Biochemist: A tryptophan flanked by an arginine and a lysine stands out at this site on the IS30 family transposase from Spiroplasma.

The target sequence: MLYFKNKKIKTKNGEKNDNRGVLLNIRDYKHFLNDYGDDLNFSGIWEMDTIDCGNFYLLVLVNRNSKIIFYDILFSKKASIVLTILMKMINQIGISKFSCILTDRGKEFYRWKIIEKHFKIRVYFCDAGKPRQKALVERINRDIRRWLGKNESLINIRSRLKPILDILNNTIRPCLENFTSRQYFKKIFSN

The starting minibinder, 64 residues long: FNEEDQKKFDELDEEFKRLLRELTGYKSPDDDEDVDVDGVSEEDFQKILKIIRKIFKFLLKFLQ

Computed backbone of the complex, before any changes:
């Protein structure tokens, strides 16, 4: 269920200012360009987003270099759940494979400093309203959402996603020296 | 989540928020408020990780 009340809070319409939703002392996209501008496809750069599936969400991580996609299930977008599942995913993928994560400013990511302190990686936040700053994950999320039905069942979601992700992760890509994303990812991080 | 599972999660989440407030010196941060843990000692940070592990253990029965 959502507890998404956008908004309101308060009251009137139109100009919803509020102090909620303000990230403190963030590294924005300009910081990302300053830190990674010499290699915007460095193998340690990951893009992150969530996909709304109605009764649950997906947390998606995509490596910019290899384009490999990992996901996991979120029972809600509560910041503590997103934090917990993200920590699980980073441990399963391998902490040494992460240099930074680029994400949007969604409030579900407001425990990001715990990630930075624990794993010693950096989190960068795209500018508001600029989804092209993480265009790879946005395109992948659109593809995944196109294949999912309305109100997907939590029980069926893994079986519904498997063929989609098998195609995306195992398609040969000329830009990856004619390897698949999964092959390229293993190649870069083996040895 | 059924109603009992939701209540149990809410208790864990409140425990997490309460610890964050205690260690950072602010009112209980809700989900809409960023929190700065940079000044938290390593010993106290381990307390945060313990609650996260409790949340993970709770979630694990649904992730299988």
């Amino acid at each position: 269920m959502l507890y998404f009340k956008n908004k309101k809070i308060k009251t009137k319409n139109g100009e919803k200012n509020d102090n909620r939703g303000v990230l403190l002392n963030i590294r924005d996209y300009k910081h990302f360009l300053n830190d990674y501008g010499d290699d915007l496809n460095f193998s340690g750069i990951w893009e992150m987003d969530t996909i709304d599936c109605g009764n649950f969400y997906l947390l998606v991580l995509v490596n910019r270099n290899s384009k490999i996609i990992f996901y996991d299930i979120l029972f809600s977008k509560k910041a503590s759940i997103v934090l917990t599942i993200l920590m699980k995913m980073i441990n399963q993928i391998g902490i040494s494979k992460f240099s930074c994560i680029l994400t949007d400013r969604g409030k579900e990511f407001y425990r990001w400093k715990i990630i930075e302190k624990h794993f010693k990686i950096r989190v960068y936040f795209c500018d508001a309203g600029k989804p092209r700053q993480k265009a790879l994950v946005e395109r992948i999320n659109r593809d995944i959402r196109r294949w999912l039905g309305k109100n997907e069942s939590l029980i069926n979601i893994r079986s519904r996603l498997k063929p989609i992700l098998d195609i995306l992760n195992n398609t040969i890509r000329p830009c990856l020296e004619n390897f698949t994303s999964r092959q390229y990812f293993k190649k870069i991080f083996s040895n | 989540f059924n109603e009992e599972d939701q209540k149990k999660f809410d208790e864990l989440d409140e425990e997490f928020k309460r610890l964050l407030r205690e260690l950072t010196g602010y009112k209980s941060p809700d989900d809409d408020e960023d929190v700065d843990v940079d000044g938290v000692s390593e010993e106290d940070f381990q307390k945060i990780l313990k609650i996260i592990r409790k949340i993970f253990k709770f979630l694990l029965k649904f992730l299988q």

How do they meet?

Structural biologist: The structures and binding outcomes here are all computed predictions, and none has been measured. The binder has two helices joined by an acidic loop, which lies against that tryptophan, Trp112, and basic target residues such as Arg20, Arg111 and Lys113. Its first helix meets target Lys78 and Ser80, while the second covers a largely nonpolar stretch from target His118 to Phe75.

Biochemist: Call the best design at any point the template. What does D31Y+D34W do in the loop?

Structural biologist: It scores about level with the start, which remains the template. Binder Tyr31 gives up the salt bridge to target Lys78. Binder Trp34 rests against target Leu24, Trp112 and Lys113 but lacks the aspartate's hydrogen bonds. The broad ring may compensate for the lost polar contacts.

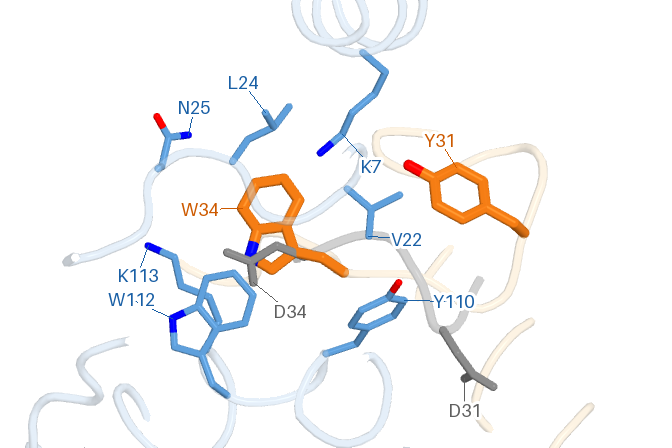
D31Y+D34W near target Leu24, Trp112 and Lys113, with old side chains in gray, new ones in orange and target residues in blue. In every panel, a dashed line is a polar contact in that particular model; the text follows the consensus of the predictions, so the two can differ.

Biochemist: And F45D, in the second helix?

Structural biologist: The modelled interaction gets weaker. Binder Phe45 covers target Ile114, Lys117 and His118, whereas aspartate reaches only the lysine. A short charged group seems a poor substitute for a ring here, even beside a positive residue.

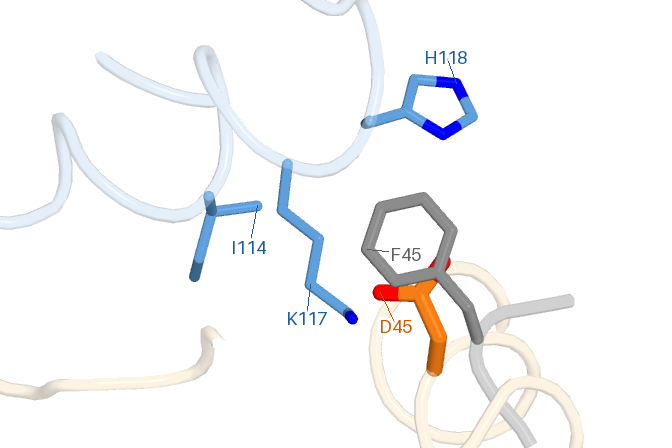
F45D with target Ile114, Lys117 and His118.

Biochemist: How does the loop swap D32N fare?

Structural biologist: About the same, so it isn't kept. Binder Asp32 forms salt bridges with target Arg20 and Lys107 and a backbone hydrogen bond with Gly21. Asparagine merely touches Lys107. The contacts don't explain why so little changes.

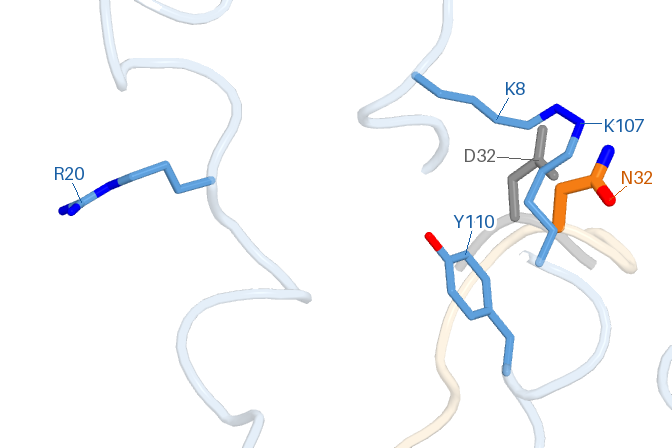
D32N beside target Arg20, Lys107 and Tyr110.

Biochemist: What about D13F, in the first helix?

Structural biologist: That design scores far below the template. Binder Asp13 pairs with target Lys78 and hydrogen-bonds to Ser80. Phenylalanine can do neither, which probably accounts for the drop, though its own placement is too uncertain to describe.

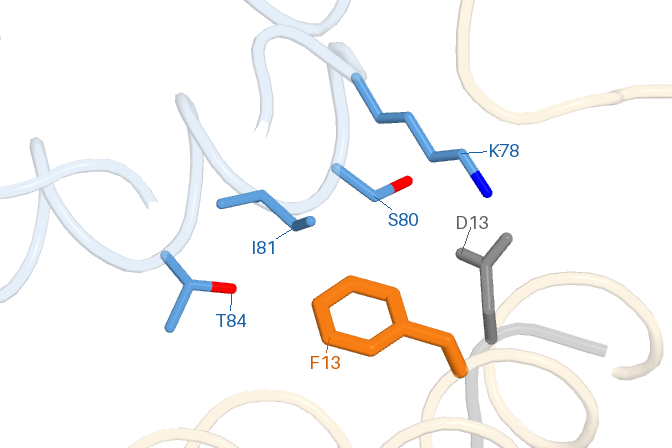
D13F with target Lys78, Ser80, Ile81 and Thr84.

Biochemist: And F56L+L60E, in the second helix?

Structural biologist: The modelled interaction gets stronger, and this becomes the template. Binder Leu56 lies against target Thr84 and Lys88, as the phenylalanine does, and position 60 has no lasting contact either way. Binder Asp13 now also nestles against target Lys78, and binder Leu63 against target Ile73. Leucine may fit more easily, or glutamate may suit the basic surroundings, but neither swap can be credited alone.

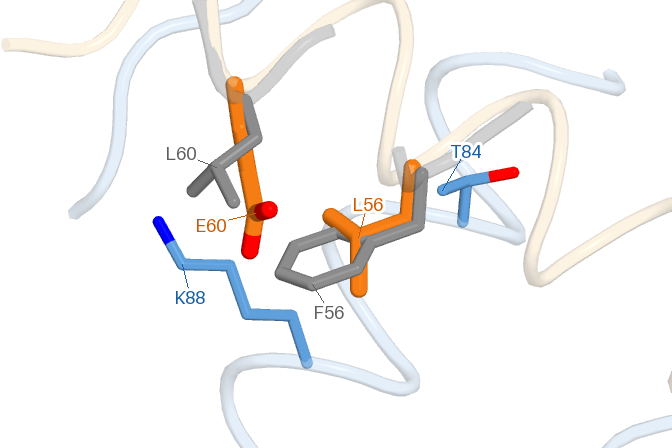
F56L+L60E near target Thr84 and Lys88.

Biochemist: What comes of F9W+D30E, in the first helix and loop?

Structural biologist: It scores below the new template. Binder Trp9 still touches target Lys78 and Ile81, and binder Glu30 retains the backbone hydrogen bond to target Arg111. However, binder Phe16 loses target Leu83, and binder Leu59 loses target Thr84. Added bulk from either swap might shift how the helices sit.

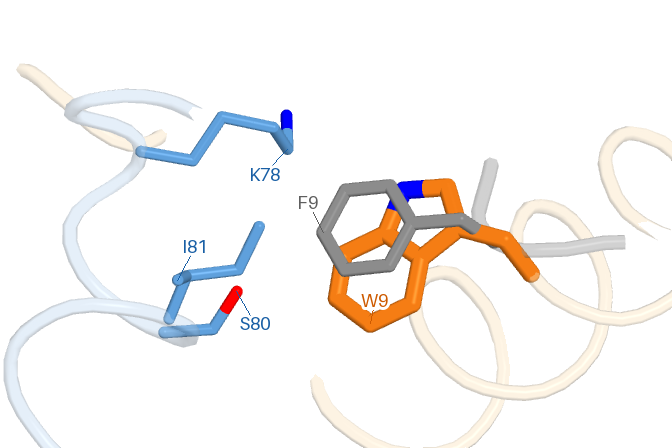
F9W with target Lys78, Ser80 and Ile81.

Biochemist: And L20V+T24N, toward the end of the first helix?

Structural biologist: The modelled interaction gets much weaker. Binder Leu20 leans on target Arg111, which the shorter valine only grazes, and neither residue at position 24 holds a contact. The binder loop also loses Asp31's salt bridge to target Lys78 and Val40's backbone bond to target Lys117. Valine and asparagine are both poor helix formers, so either could be unsettling the region.

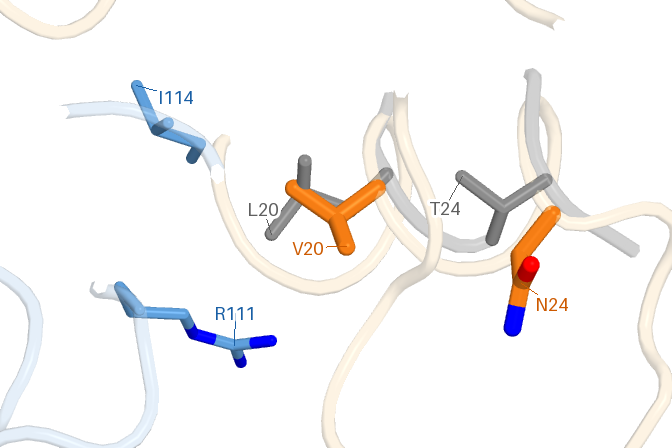
L20V+T24N near target Arg111 and Ile114.

Biochemist: What does D36N do in the loop?

Structural biologist: It makes little difference, and the template stays. Both side chains rest on target Lys113, suggesting that this contact doesn't need the charge.

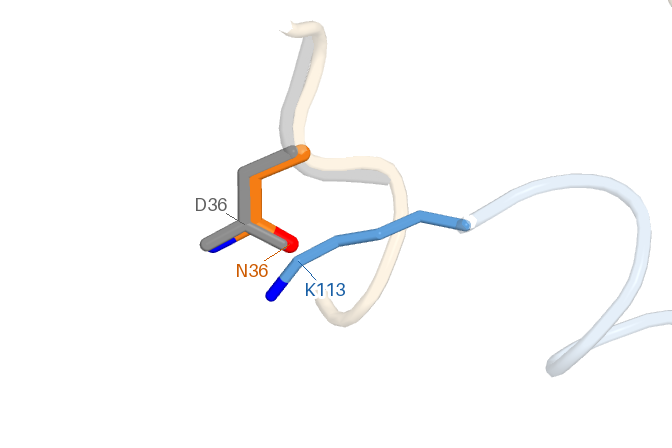
D36N beside target Lys113.

Biochemist: And E33V, also in the loop?

Structural biologist: This design scores above the template and replaces it. Binder Val33 keeps the backbone hydrogen bond to target Arg111 and adds packing against Arg20. An arginine has a hydrocarbon stem as well as a charged tip, which may be why valine suits it. Nearby, binder Thr24 and Tyr26 pick up target Lys16, and binder Ser28 gains a backbone bond to target Arg20.

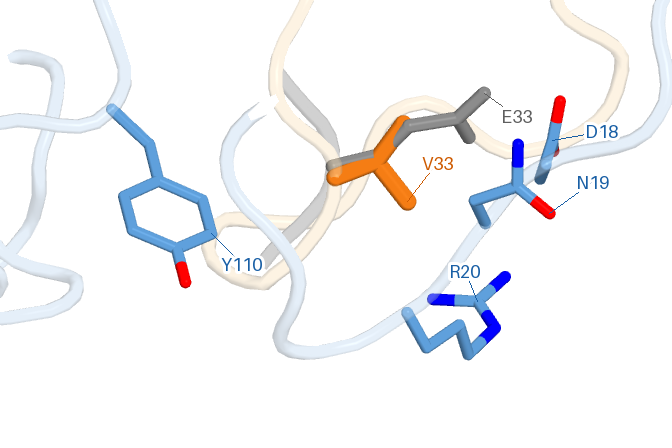
E33V with target Asp18, Asn19, Arg20 and Tyr110.

Biochemist: How about S28N, earlier in that loop?

Structural biologist: It is roughly a tie, so serine stays. Binder Ser28 hydrogen-bonds to target Arg20 through both backbone and side chain. Asparagine keeps only the backbone bond, so the hydroxyl appears dispensable.

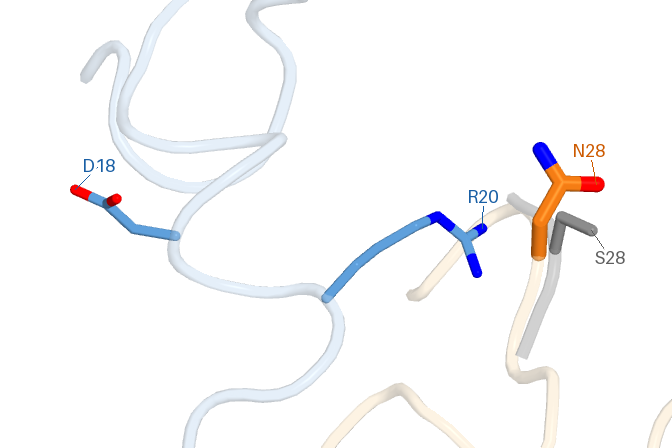
S28N near target Asp18 and Arg20.

Biochemist: And E11A, in the first helix?

Structural biologist: The modelled interaction is essentially unchanged, and the swap is left out. Neither side chain engages the target in any sustained way.

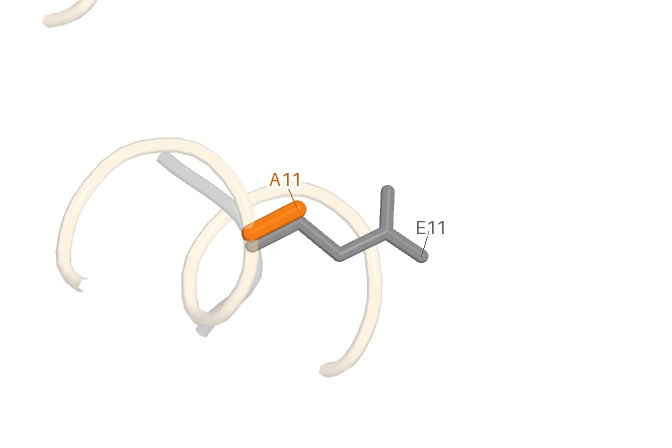
E11A, with no target residue close enough to draw.

Biochemist: What happens with S28E?

Structural biologist: It scores on a par with the template and isn't adopted. Binder Glu28 keeps the backbone bond to target Arg20 and trades serine's side-chain hydrogen bond for a salt bridge. The cost of restraining a flexible, well-hydrated side chain may cancel that attraction.

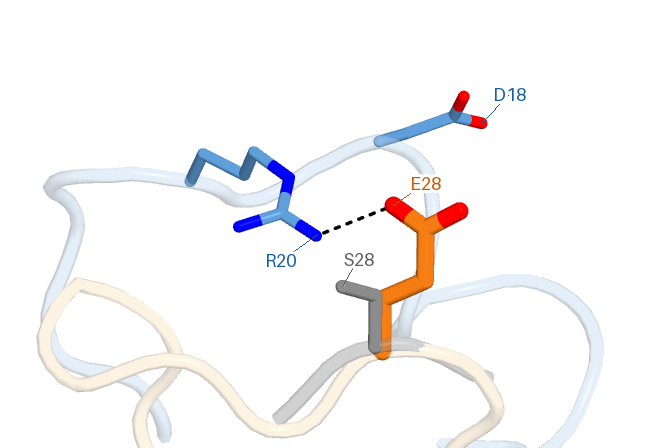
S28E beside target Asp18 and Arg20.

Biochemist: And F62L, near the end of the second helix?

Structural biologist: The modelled interaction gets stronger, so the swap joins the template. Binder Leu62 sits against target Phe75, just as phenylalanine does. Meanwhile, binder Thr24 and Tyr26 let go of target Lys16, and binder Leu59 of target Thr84. Leucine may fit the ring more comfortably, but the contacts don't account for the gain.

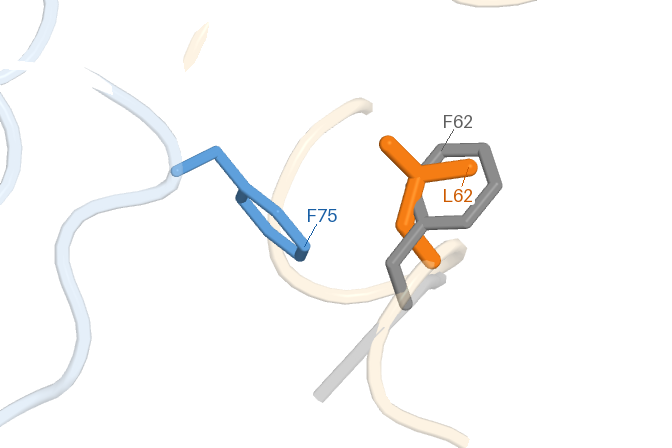
F62L with target Phe75.

Biochemist: What does V33H do, back in the loop?

Structural biologist: It scores below the template. Binder His33 retains the backbone bond to target Arg111 but loses valine's packing on Arg20. Binder Asp30 and Asp32 also lose contacts with that arginine, although Asp32 gains a salt bridge to target Lys107. As with glutamate, a larger polar side chain seems less able to settle against target Arg20.

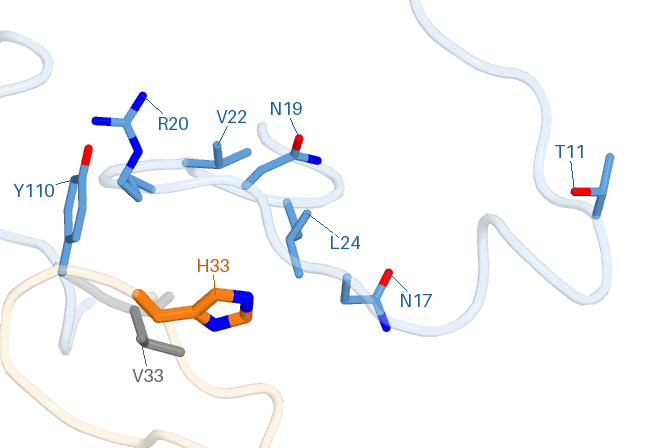
V33H near target Asn19, Arg20, Val22 and Tyr110.

Biochemist: And S28N on this template?

Structural biologist: Again about level, and again not kept. Here binder Ser28 only brushes target Arg20, while asparagine makes backbone hydrogen bonds to target Asp18 and Arg20. These may simply replace bonds to water.

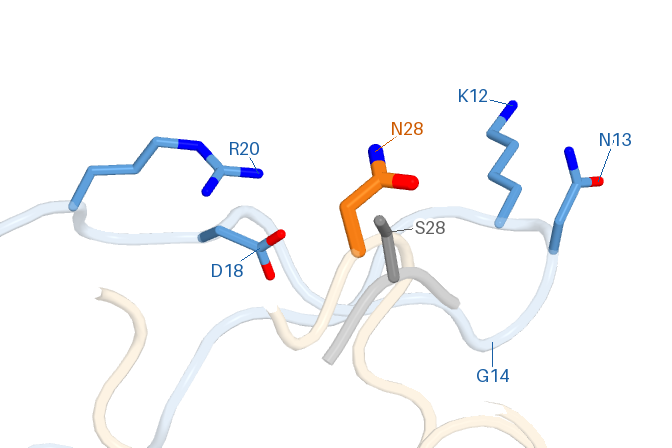
S28N with target Lys12, Asn13, Asp18 and Arg20.

Biochemist: How does L63M fare, at the second helix's tip?

Structural biologist: The modelled interaction holds steady, and leucine stays. Binder Leu63 touches target Phe75, and methionine reaches Ile73 as well, without evident benefit. The salt bridge to target Lys113 moves from binder Asp36 to Asp34.

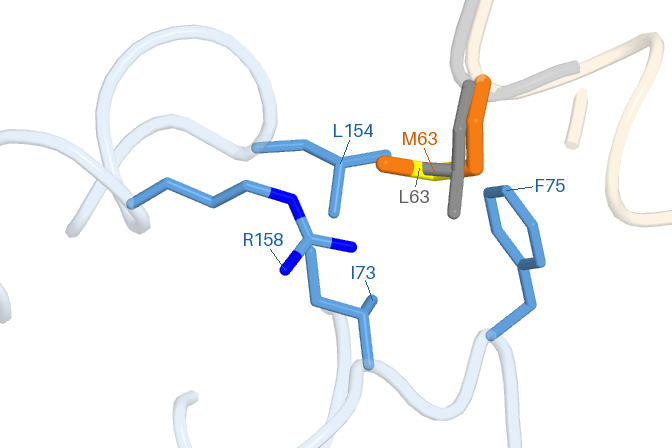
L63M beside target Ile73, Phe75, Leu154 and Arg158.

Biochemist: And I52H, midway along that helix?

Structural biologist: That design scores below the template. Binder Ile52 fits against target Leu83, Thr84 and Met87. Histidine touches target Ser80, Leu83 and Met87 and hydrogen-bonds to Thr84, while binder Glu60 gains a salt bridge to target Lys88. Placing a polar ring on this greasy patch probably costs more than those bonds return.

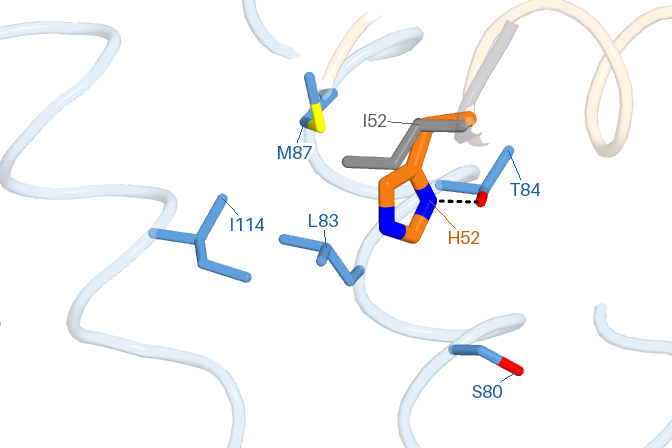
I52H with target Ser80, Leu83, Thr84 and Met87.

Biochemist: Which design comes out best overall?

Structural biologist: The one carrying E33V+F56L+L60E+F62L. It scores far above the start, and its interface is predicted with confidence.

Its sequence: FNEEDQKKFDELDEEFKRLLRELTGYKSPDDDVDVDVDGVSEEDFQKILKIIRKILKFLEKLLQ

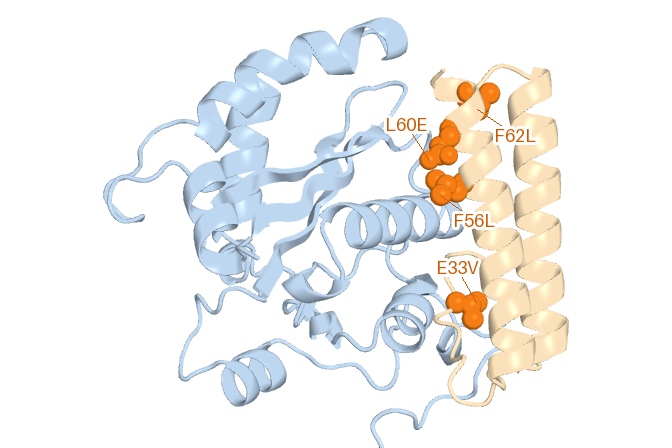
The whole final complex, with the target in pale blue, the binder in pale orange and side chains that differ from the start as orange spheres.

Biochemist: So what does this target want from a binder?

Structural biologist: The predictions favor a mostly nonpolar contact face with a well-placed acid, binder Asp13, beside target Lys78 and Ser80. They favor a ring at binder position 45 over target Ile114 and His118, and aliphatic side chains elsewhere: Ile52 on target Leu83 and Met87, Val33 on target Arg20, and Leu62 on target Phe75. Binder Phe9, Leu20 and Leu56 also line the interface, though their support comes only from paired swaps, as does that for Glu60.

They disfavor an aromatic in place of binder Asp13, the polar residues tried at 33, 45 and 52, and the pairs L20V+T24N and F9W+D30E. Binder positions 28, 32 and 36 tolerate the polar swaps tried, so an extra hydrogen bond or salt bridge in the loop is not, by itself, a reason to expect tighter binding.